# Minibinder design against a Clostridiales bacterium histidine kinase

Target, a histidine kinase from Clostridiales bacterium (possibly a single domain): MPEIALHLLDLVQNSIRAGAKTVRIVIDLSAQLLLTLTLMDDGCGMDEEMAALAHSPFGTSRTTRKVGLGIPLTRESALATGGSFSLTSEPGIGTTVTASFDTRHIDCPPLGKLEDTLVSLILANPDQPEFEISLSSKDANEVLDTRQIKQTLGTVPITTPDVALWLTACLRDMTENTLGGITS

Starting binder: SMTARERRREAYANLLQWYRRVQFLFGVLMRMYERARGAGDEPYAEELRRVLEKIPGKLRRMRRELRRMQ

The two are predicted to dock like this:
Amino acid sequence: MPEIALHLLDLVQNSIRAGAKTVRIVIDLSAQLLLTLTLMDDGCGMDEEMAALAHSPFGTSRTTRKVGLGIPLTRESALATGGSFSLTSEPGIGTTVTASFDTRHIDCPPLGKLEDTLVSLILANPDQPEFEISLSSKDANEVLDTRQIKQTLGTVPITTPDVALWLTACLRDMTENTLGGITS
Amino acid sequence: SMTARERRREAYANLLQWYRRVQFLFGVLMRMYERARGAGDEPYAEELRRVLEKIPGKLRRMRRELRRMQ
Repeated sequence: MPEIALHLLDLVQNSIRAGAKTVRIVIDLSAQLLLTLTLMDDGCGMDEEMAALAHSPFGTSRTTRKVGLGIPLTRESALATGGSFSLTSEPGIGTTVTASFDTRHIDCPPLGKLEDTLVSLILANPDQPEFEISLSSKDANEVLDTRQIKQTLGTVPITTPDVALWLTACLRDMTENTLGGITS
Repeated sequence: SMTARERRREAYANLLQWYRRVQFLFGVLMRMYERARGAGDEPYAEELRRVLEKIPGKLRRMRRELRRMQ
């Protein structure tokens, strides 16, 4: 199974293809070491037929053709840990995906290079969507919002190399302060 | 669910984190400005100066808000 950061990358790519203007990423590590990933977008959404296909077992050709690999692979990965998966979507409104992983389970994939994944998503999509990233654990909660960053930068692009290094440092610090107990 | 007290503590911590990040970004932009000037790239240096001159006011407003939350 791929790393959790790669699951996140795949899910965000779906949000981008859906035309989302805003993507909200929430990652929480509970005191019991349950990792919950919630992705919310305001893209085109899915009808009931497409949403039902997202709950189909990974590897069916019908599921793969209609919803791609990100949702069914993430669902199988989360369930393999004894975690959970849910998807809520409405056409014209958007999609919410929630996946939880019991990080104590032997089948739990590593978190991966989460900060690198997040930086890559932001820099590859400088104009749209905007990203709001919330990382939390028992004793820490940190938020980063590309809208606030861009408002501060004015005419300076978020892709400017020195700014990108600053962004990387911010996301690395956030990840360590909140999810450092499970980083590999 | 969070209590009102817990929400205030979280809001304070989040604003303090953002304040520190903007301070760091200000330093990054200052170094970019100095490099642009040293290279003689006056149009780029002027663009950076316009961005830089707005940041002290933003930091001052954040400091006021942080004081009000204490």

All structures and binding outcomes here were predicted computationally, and none was measured.

## R21V/E47L

Binder Arg21, in helix 1, formed a salt bridge with target Glu142 and a backbone hydrogen bond with Trp166, and lay against Cys170 and Met174. Binder Glu47, in helix 2, hydrogen-bonded to target Thr155. The predicted effect of R21V/E47L was to weaken binding greatly relative to the starting design, which remained the incumbent. The variant could not be placed reliably, though neither new side chain could have supplied the original polar interactions.

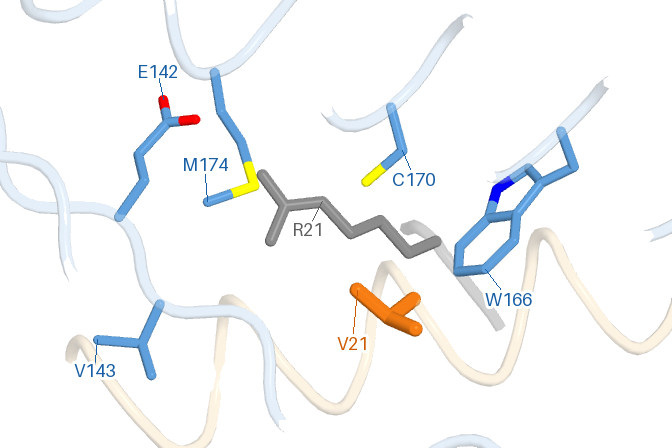
R21V near target Glu142, Trp166, Cys170 and Met174, with the old side chain gray, the new one orange and target residues blue. Throughout, dashed lines are the polar contacts of just the one model drawn; a bond that most other predictions lack is treated as absent in the text.

## R21L/Y44Q

Leucine replaced the binder's salt-bridging Arg21, and glutamine replaced Tyr44, which grazed target Thr160 from helix 2. In simulations, this variant was predicted to bind far less favorably than the incumbent. Leu21 kept the backbone bond to target Trp166 and the contact with Cys170 but lost Glu142 and Met174, while Gln44 made no lasting contact. Leucine probably lacked the charge and reach needed here.

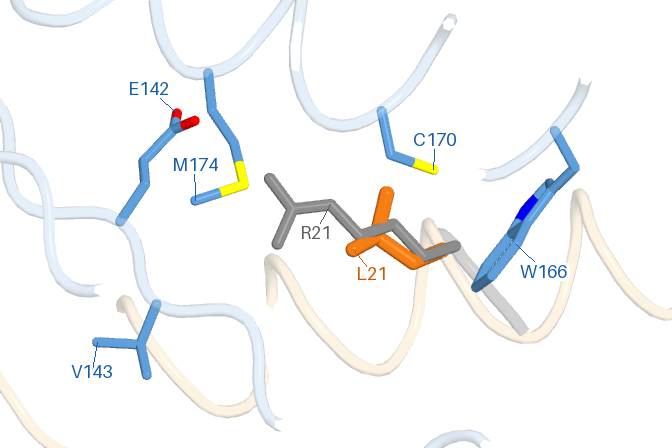
R21L with target Glu142, Trp166, Cys170 and Met174.

## L25Q/I55E

Binder Leu25, in helix 1, rested against target Leu153 and Trp166, and Ile55, in helix 2, against target Thr152. The complex bearing L25Q/I55E was predicted to be much looser than the incumbent's. No dependable binding geometry emerged. Burying polar groups in place of hydrocarbon may have been costly.

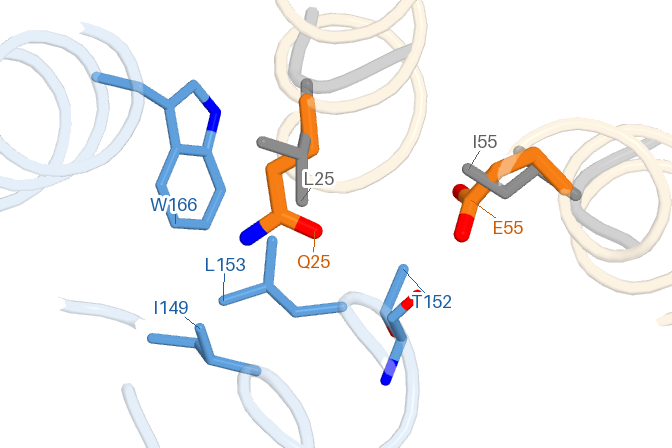
L25Q/I55E overlaid on the earlier design's pose, near target Thr152, Leu153 and Trp166.

## W18Y/R21V

Binder Trp18, in helix 1, covered target Gln148 and Ile149, and was edited together with Arg21, the partner of target Glu142. The modelled effect was a large loss of binding. Tyr18 kept target Gln148 and hydrogen-bonded to Gln151 but left Ile149, while Val21 touched only Trp166. Elsewhere, binder Leu25 shifted from target Leu153 to Ile149. The new contacts apparently could not replace those of the two larger side chains.

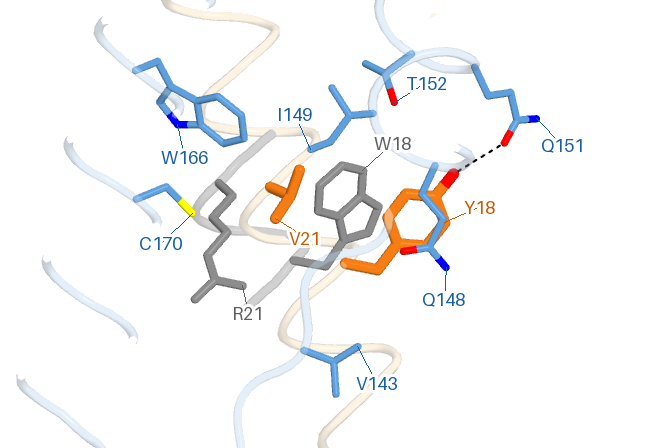
W18Y/R21V with target Gln148, Ile149, Gln151 and Trp166.

## L29G/I55Q

Binder Leu29, in helix 1, brushed target Leu153 and Val156, while binder Ile55 met target Thr152. Simulations predicted that the L29G/I55Q variant would bind far less favorably than the incumbent, and its position was uncertain. Glycine may have destabilized the helix, or glutamine may have suited the site less well than hydrophobic isoleucine.

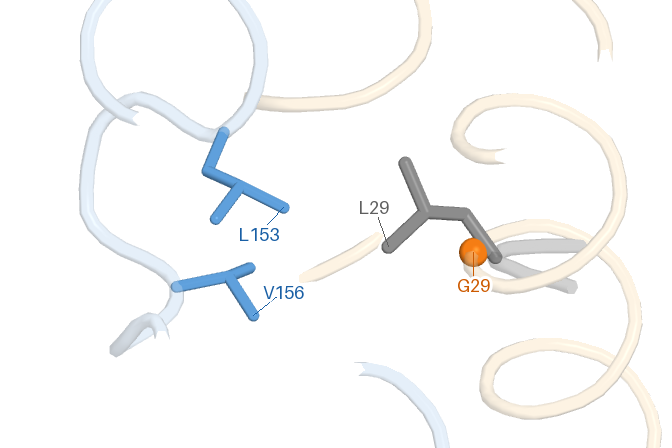
L29G overlaid on the earlier design's pose, beside target Leu153 and Val156.

## Q17H/R35A

In binder helix 1, Gln17 hydrogen-bonded to the backbone of target Asn141 and touched Glu142, and Arg35 formed a salt bridge with target Asp162. The complex with Q17H/R35A was expected to be looser than the incumbent's. His17 retained only the Glu142 contact, and Ala35 had no stable partner. Losing either polar interaction could have explained the decline.

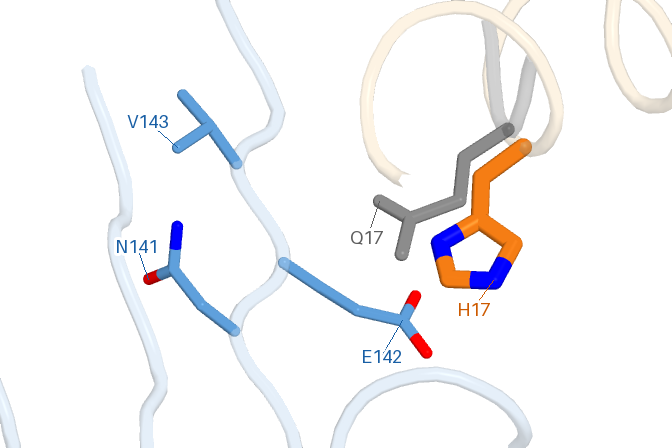
Q17H beside target Asn141, Glu142 and Val143.

## R21N/L48K

Asparagine replaced binder Arg21, which spanned target Glu142, Trp166, Cys170 and Met174. Lysine replaced Leu48, a helix 2 residue in marginal contact with target Val156. These edits were predicted to weaken binding sharply, and the binder's placement was unresolved. Short, neutral asparagine presumably could not stand in for arginine, although the added charge at position 48 may also have mattered.

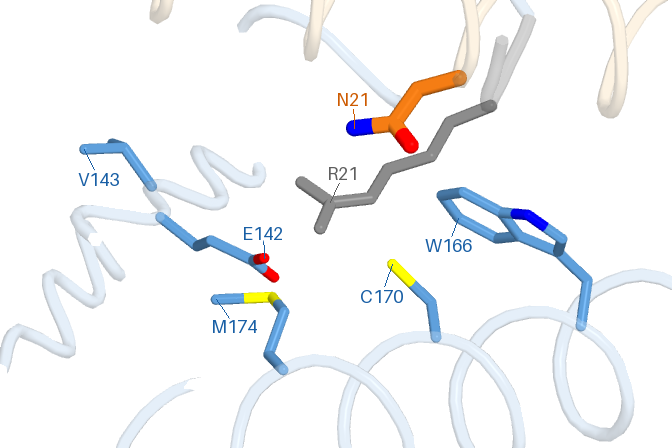
R21N with target Glu142, Trp166, Cys170 and Met174.

## R21I/K58S

This variant changed binder Arg21, paired with target Glu142, and Lys58, which leaned on target Thr152 from helix 2. In simulations, its computed binding was much less favorable than the incumbent's. Ile21 touched only target Trp166, and Ser58 made no persistent contact. Binder Glu10 also lost target Asn141, and Leu25 again traded Leu153 for Ile149. The repeated losses on replacing Arg21 suggested that it was an anchor, though it was never edited alone.

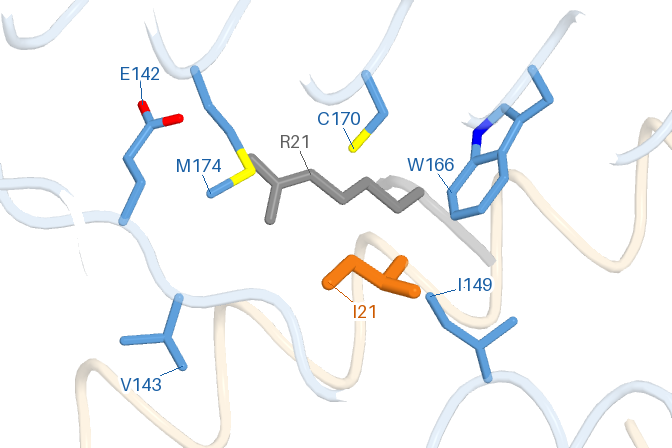
R21I with target Glu142, Trp166, Cys170 and Met174.

## L48G/V51M

In binder helix 2, Leu48 skimmed target Val156 and Val51 sat against target Leu153. The modelled complex with L48G/V51M was far looser than the incumbent's. Met51 reached both of those target residues, but Gly48 held neither, and binder Glu47 lost target Thr155. Glycine's flexibility or methionine's extra length may have disturbed the helix, outweighing the added contacts.

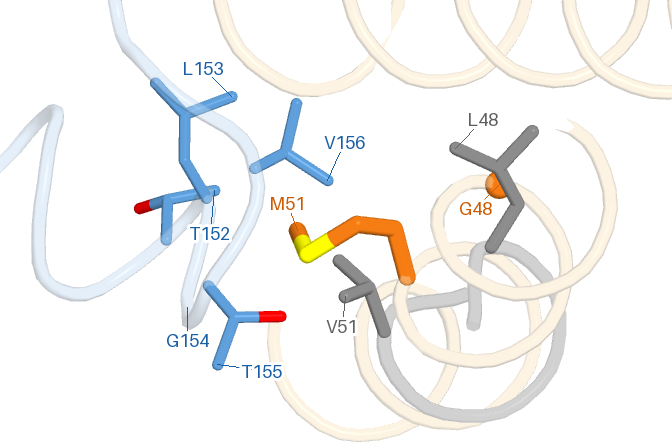
L48G/V51M near target Leu153, Thr155 and Val156.

## L25W/Y44M

Binder Leu25 lay against target Leu153 and Trp166, while binder Tyr44 only just reached target Thr160. The computed effect of L25W/Y44M was a severe weakening of binding. No trustworthy arrangement of the complex was found. Tryptophan may have been too bulky for a site that leucine fitted, but Y44M could not be excluded as a cause.

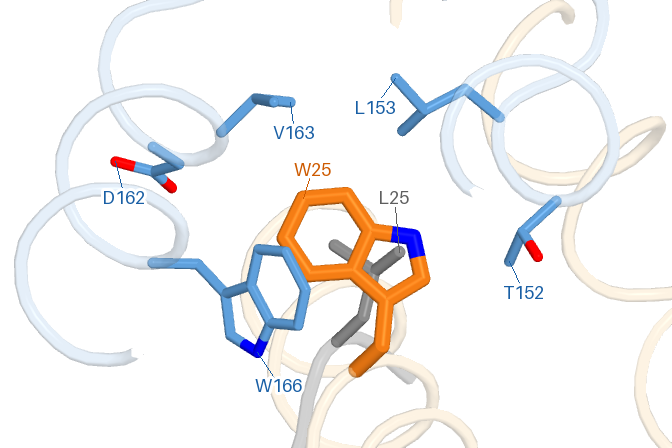
L25W with target Thr152, Leu153 and Trp166.

## N14S/E47S

Binder Asn14, in helix 1, lightly touched the target strand at Asn141, Glu142 and Val143, and binder Glu47 hydrogen-bonded to target Thr155. In simulations, this variant was predicted to bind about as favorably as the incumbent, which was retained. Ser14 lost the strand, and Ser47 only grazed Thr155. Binder Leu29 settled onto target Val156, while Lys58 left Thr152. Neither Asn14 nor the Glu47 hydrogen bond appeared essential.

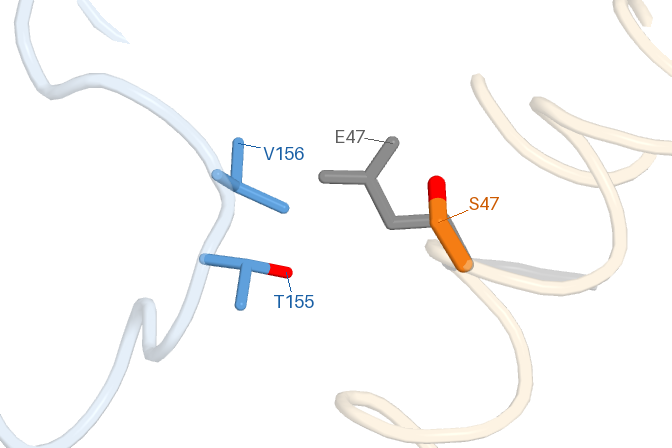
E47S beside target Thr155 and Val156.

## A13S/N14F

Binder Ala13 had no regular target contact, and its neighbor Asn14 only skirted target Asn141, Glu142 and Val143. The complex bearing A13S/N14F was predicted to be tighter, and this variant became the incumbent. Phe14 lay against target Asn141 and Val143, while Ser13 just brushed Asn141. Binder Phe24 also gained target Ala169. The aromatic ring plausibly covered strand surface that asparagine and serine were too small to fill, although N14F was not tested alone.

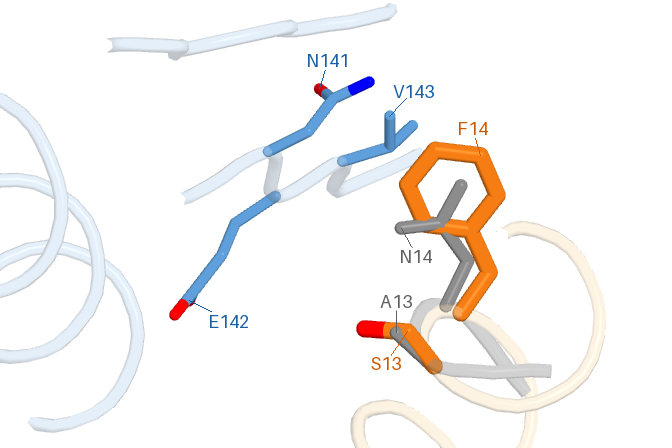
A13S/N14F beside target Asn141, Glu142 and Val143.

## L25P/R35H

Proline replaced binder Leu25, the contact for target Leu153 and Trp166, and histidine replaced Arg35, the partner of target Asp162. The predicted effect was to weaken binding greatly against the incumbent. The model gave no reliable placement. Proline probably disrupted helix 1, and shorter, mostly neutral histidine was unlikely to sustain the salt bridge.

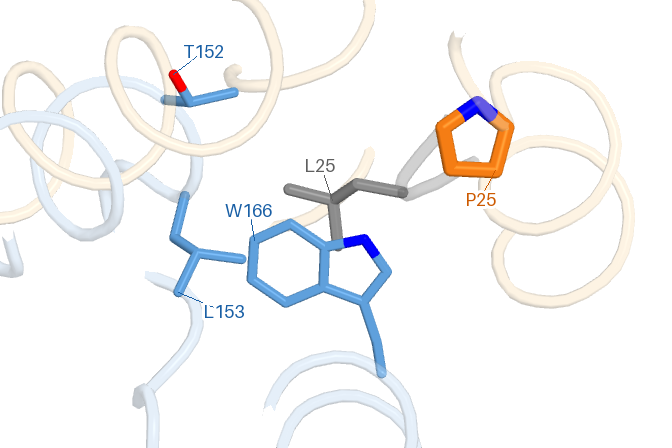
L25P overlaid on the earlier design's pose, near target Thr152, Leu153 and Trp166.

## E10L/F26Y

In binder helix 1, Glu10 hydrogen-bonded to target Asn141, and Phe26 had no consistent target contact. In simulations, E10L/F26Y was predicted to bind more favorably than the incumbent, and it took that design's place. Leu10 made a nonpolar contact with target Asn141 instead of the hydrogen bond, while Tyr26 stayed off the interface. Leucine may have extended the hydrophobic surface of binder Phe14, one turn away, though an indirect effect of Tyr26 remained possible.

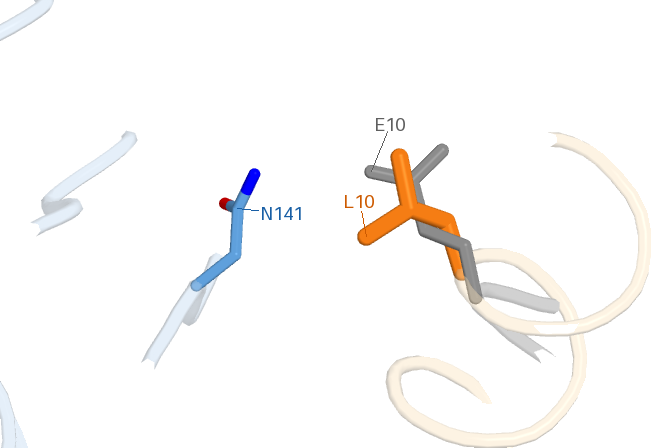
E10L beside target Asn141.

## L25M/M32D

Binder Leu25 contacted target Leu153 and Trp166, and Met32, further along helix 1, lay against target Asp162. The complex with L25M/M32D was expected to be much looser than the incumbent's. Met25 kept both contacts and added target Thr152, whereas Asp32 put a negative charge close to target Asp162. Repulsion was the likeliest cause, although methionine may also have fitted less well than leucine.

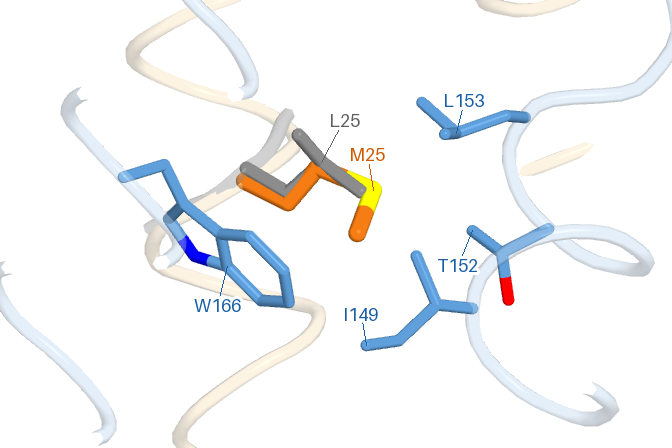
L25M with target Thr152, Leu153 and Trp166.

## Q23E/F24V

In binder helix 1, Gln23 made no sustained target contact, and Phe24 rested on target Trp166 and Ala169. The modelled effect of Q23E/F24V was to strengthen binding, so it became the incumbent. Val24 kept Trp166 but gave up Ala169, and Glu23 did not engage the target. The contacts did not explain the gain.

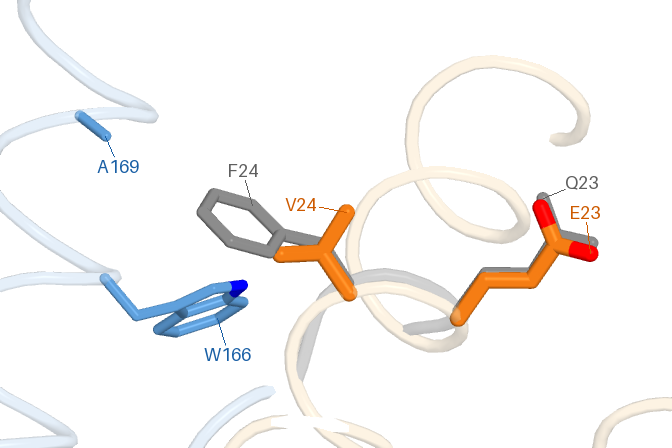
Q23E/F24V with target Trp166 and Ala169.

## Final design

The best design carried A13S/N14F, E10L/F26Y and Q23E/F24V. It was predicted to bind far better than the starting design, with a confidently modelled interface.

Final binder: SMTARERRRLAYSFLLQWYRRVEVLYGVLMRMYERARGAGDEPYAEELRRVLEKIPGKLRRMRRELRRMQ

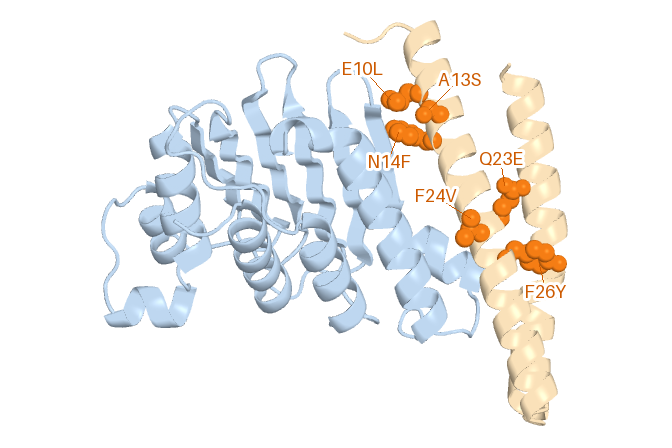
The whole final complex, with the target pale blue, the binder pale orange and side chains that differ from the start as orange spheres.

## What the predictions favored

Binder helix 1 carried most of the interface. The predictions favored arginine at position 21, long enough to pair with target Glu142 while lying against Cys170 and Met174, and leucine at 25, against target Leu153 and Trp166. Every variant that replaced either fared far worse, though each included a second edit.

Along the target's Asn141 to Val143 strand, the favored binder residues were hydrophobic Leu10 and Phe14, with Gln17 hydrogen-bonding to the backbone. Binder Trp18 covered target Gln148 and Ile149, and a small hydrophobic residue at 24 sufficed against Trp166. Around target Asp162, the predictions favored uncharged Val28 and Met32 and positive Arg35 on the binder. From helix 2, hydrophobic Val51 and Ile55 met target Leu153 and Thr152, while Glu47 appeared replaceable.

The predictions argued against shorter, neutral residues at binder position 21, polar or bulky residues at 25, polar residues at 55, negative charge at 32, and glycine or proline within the contacting helices.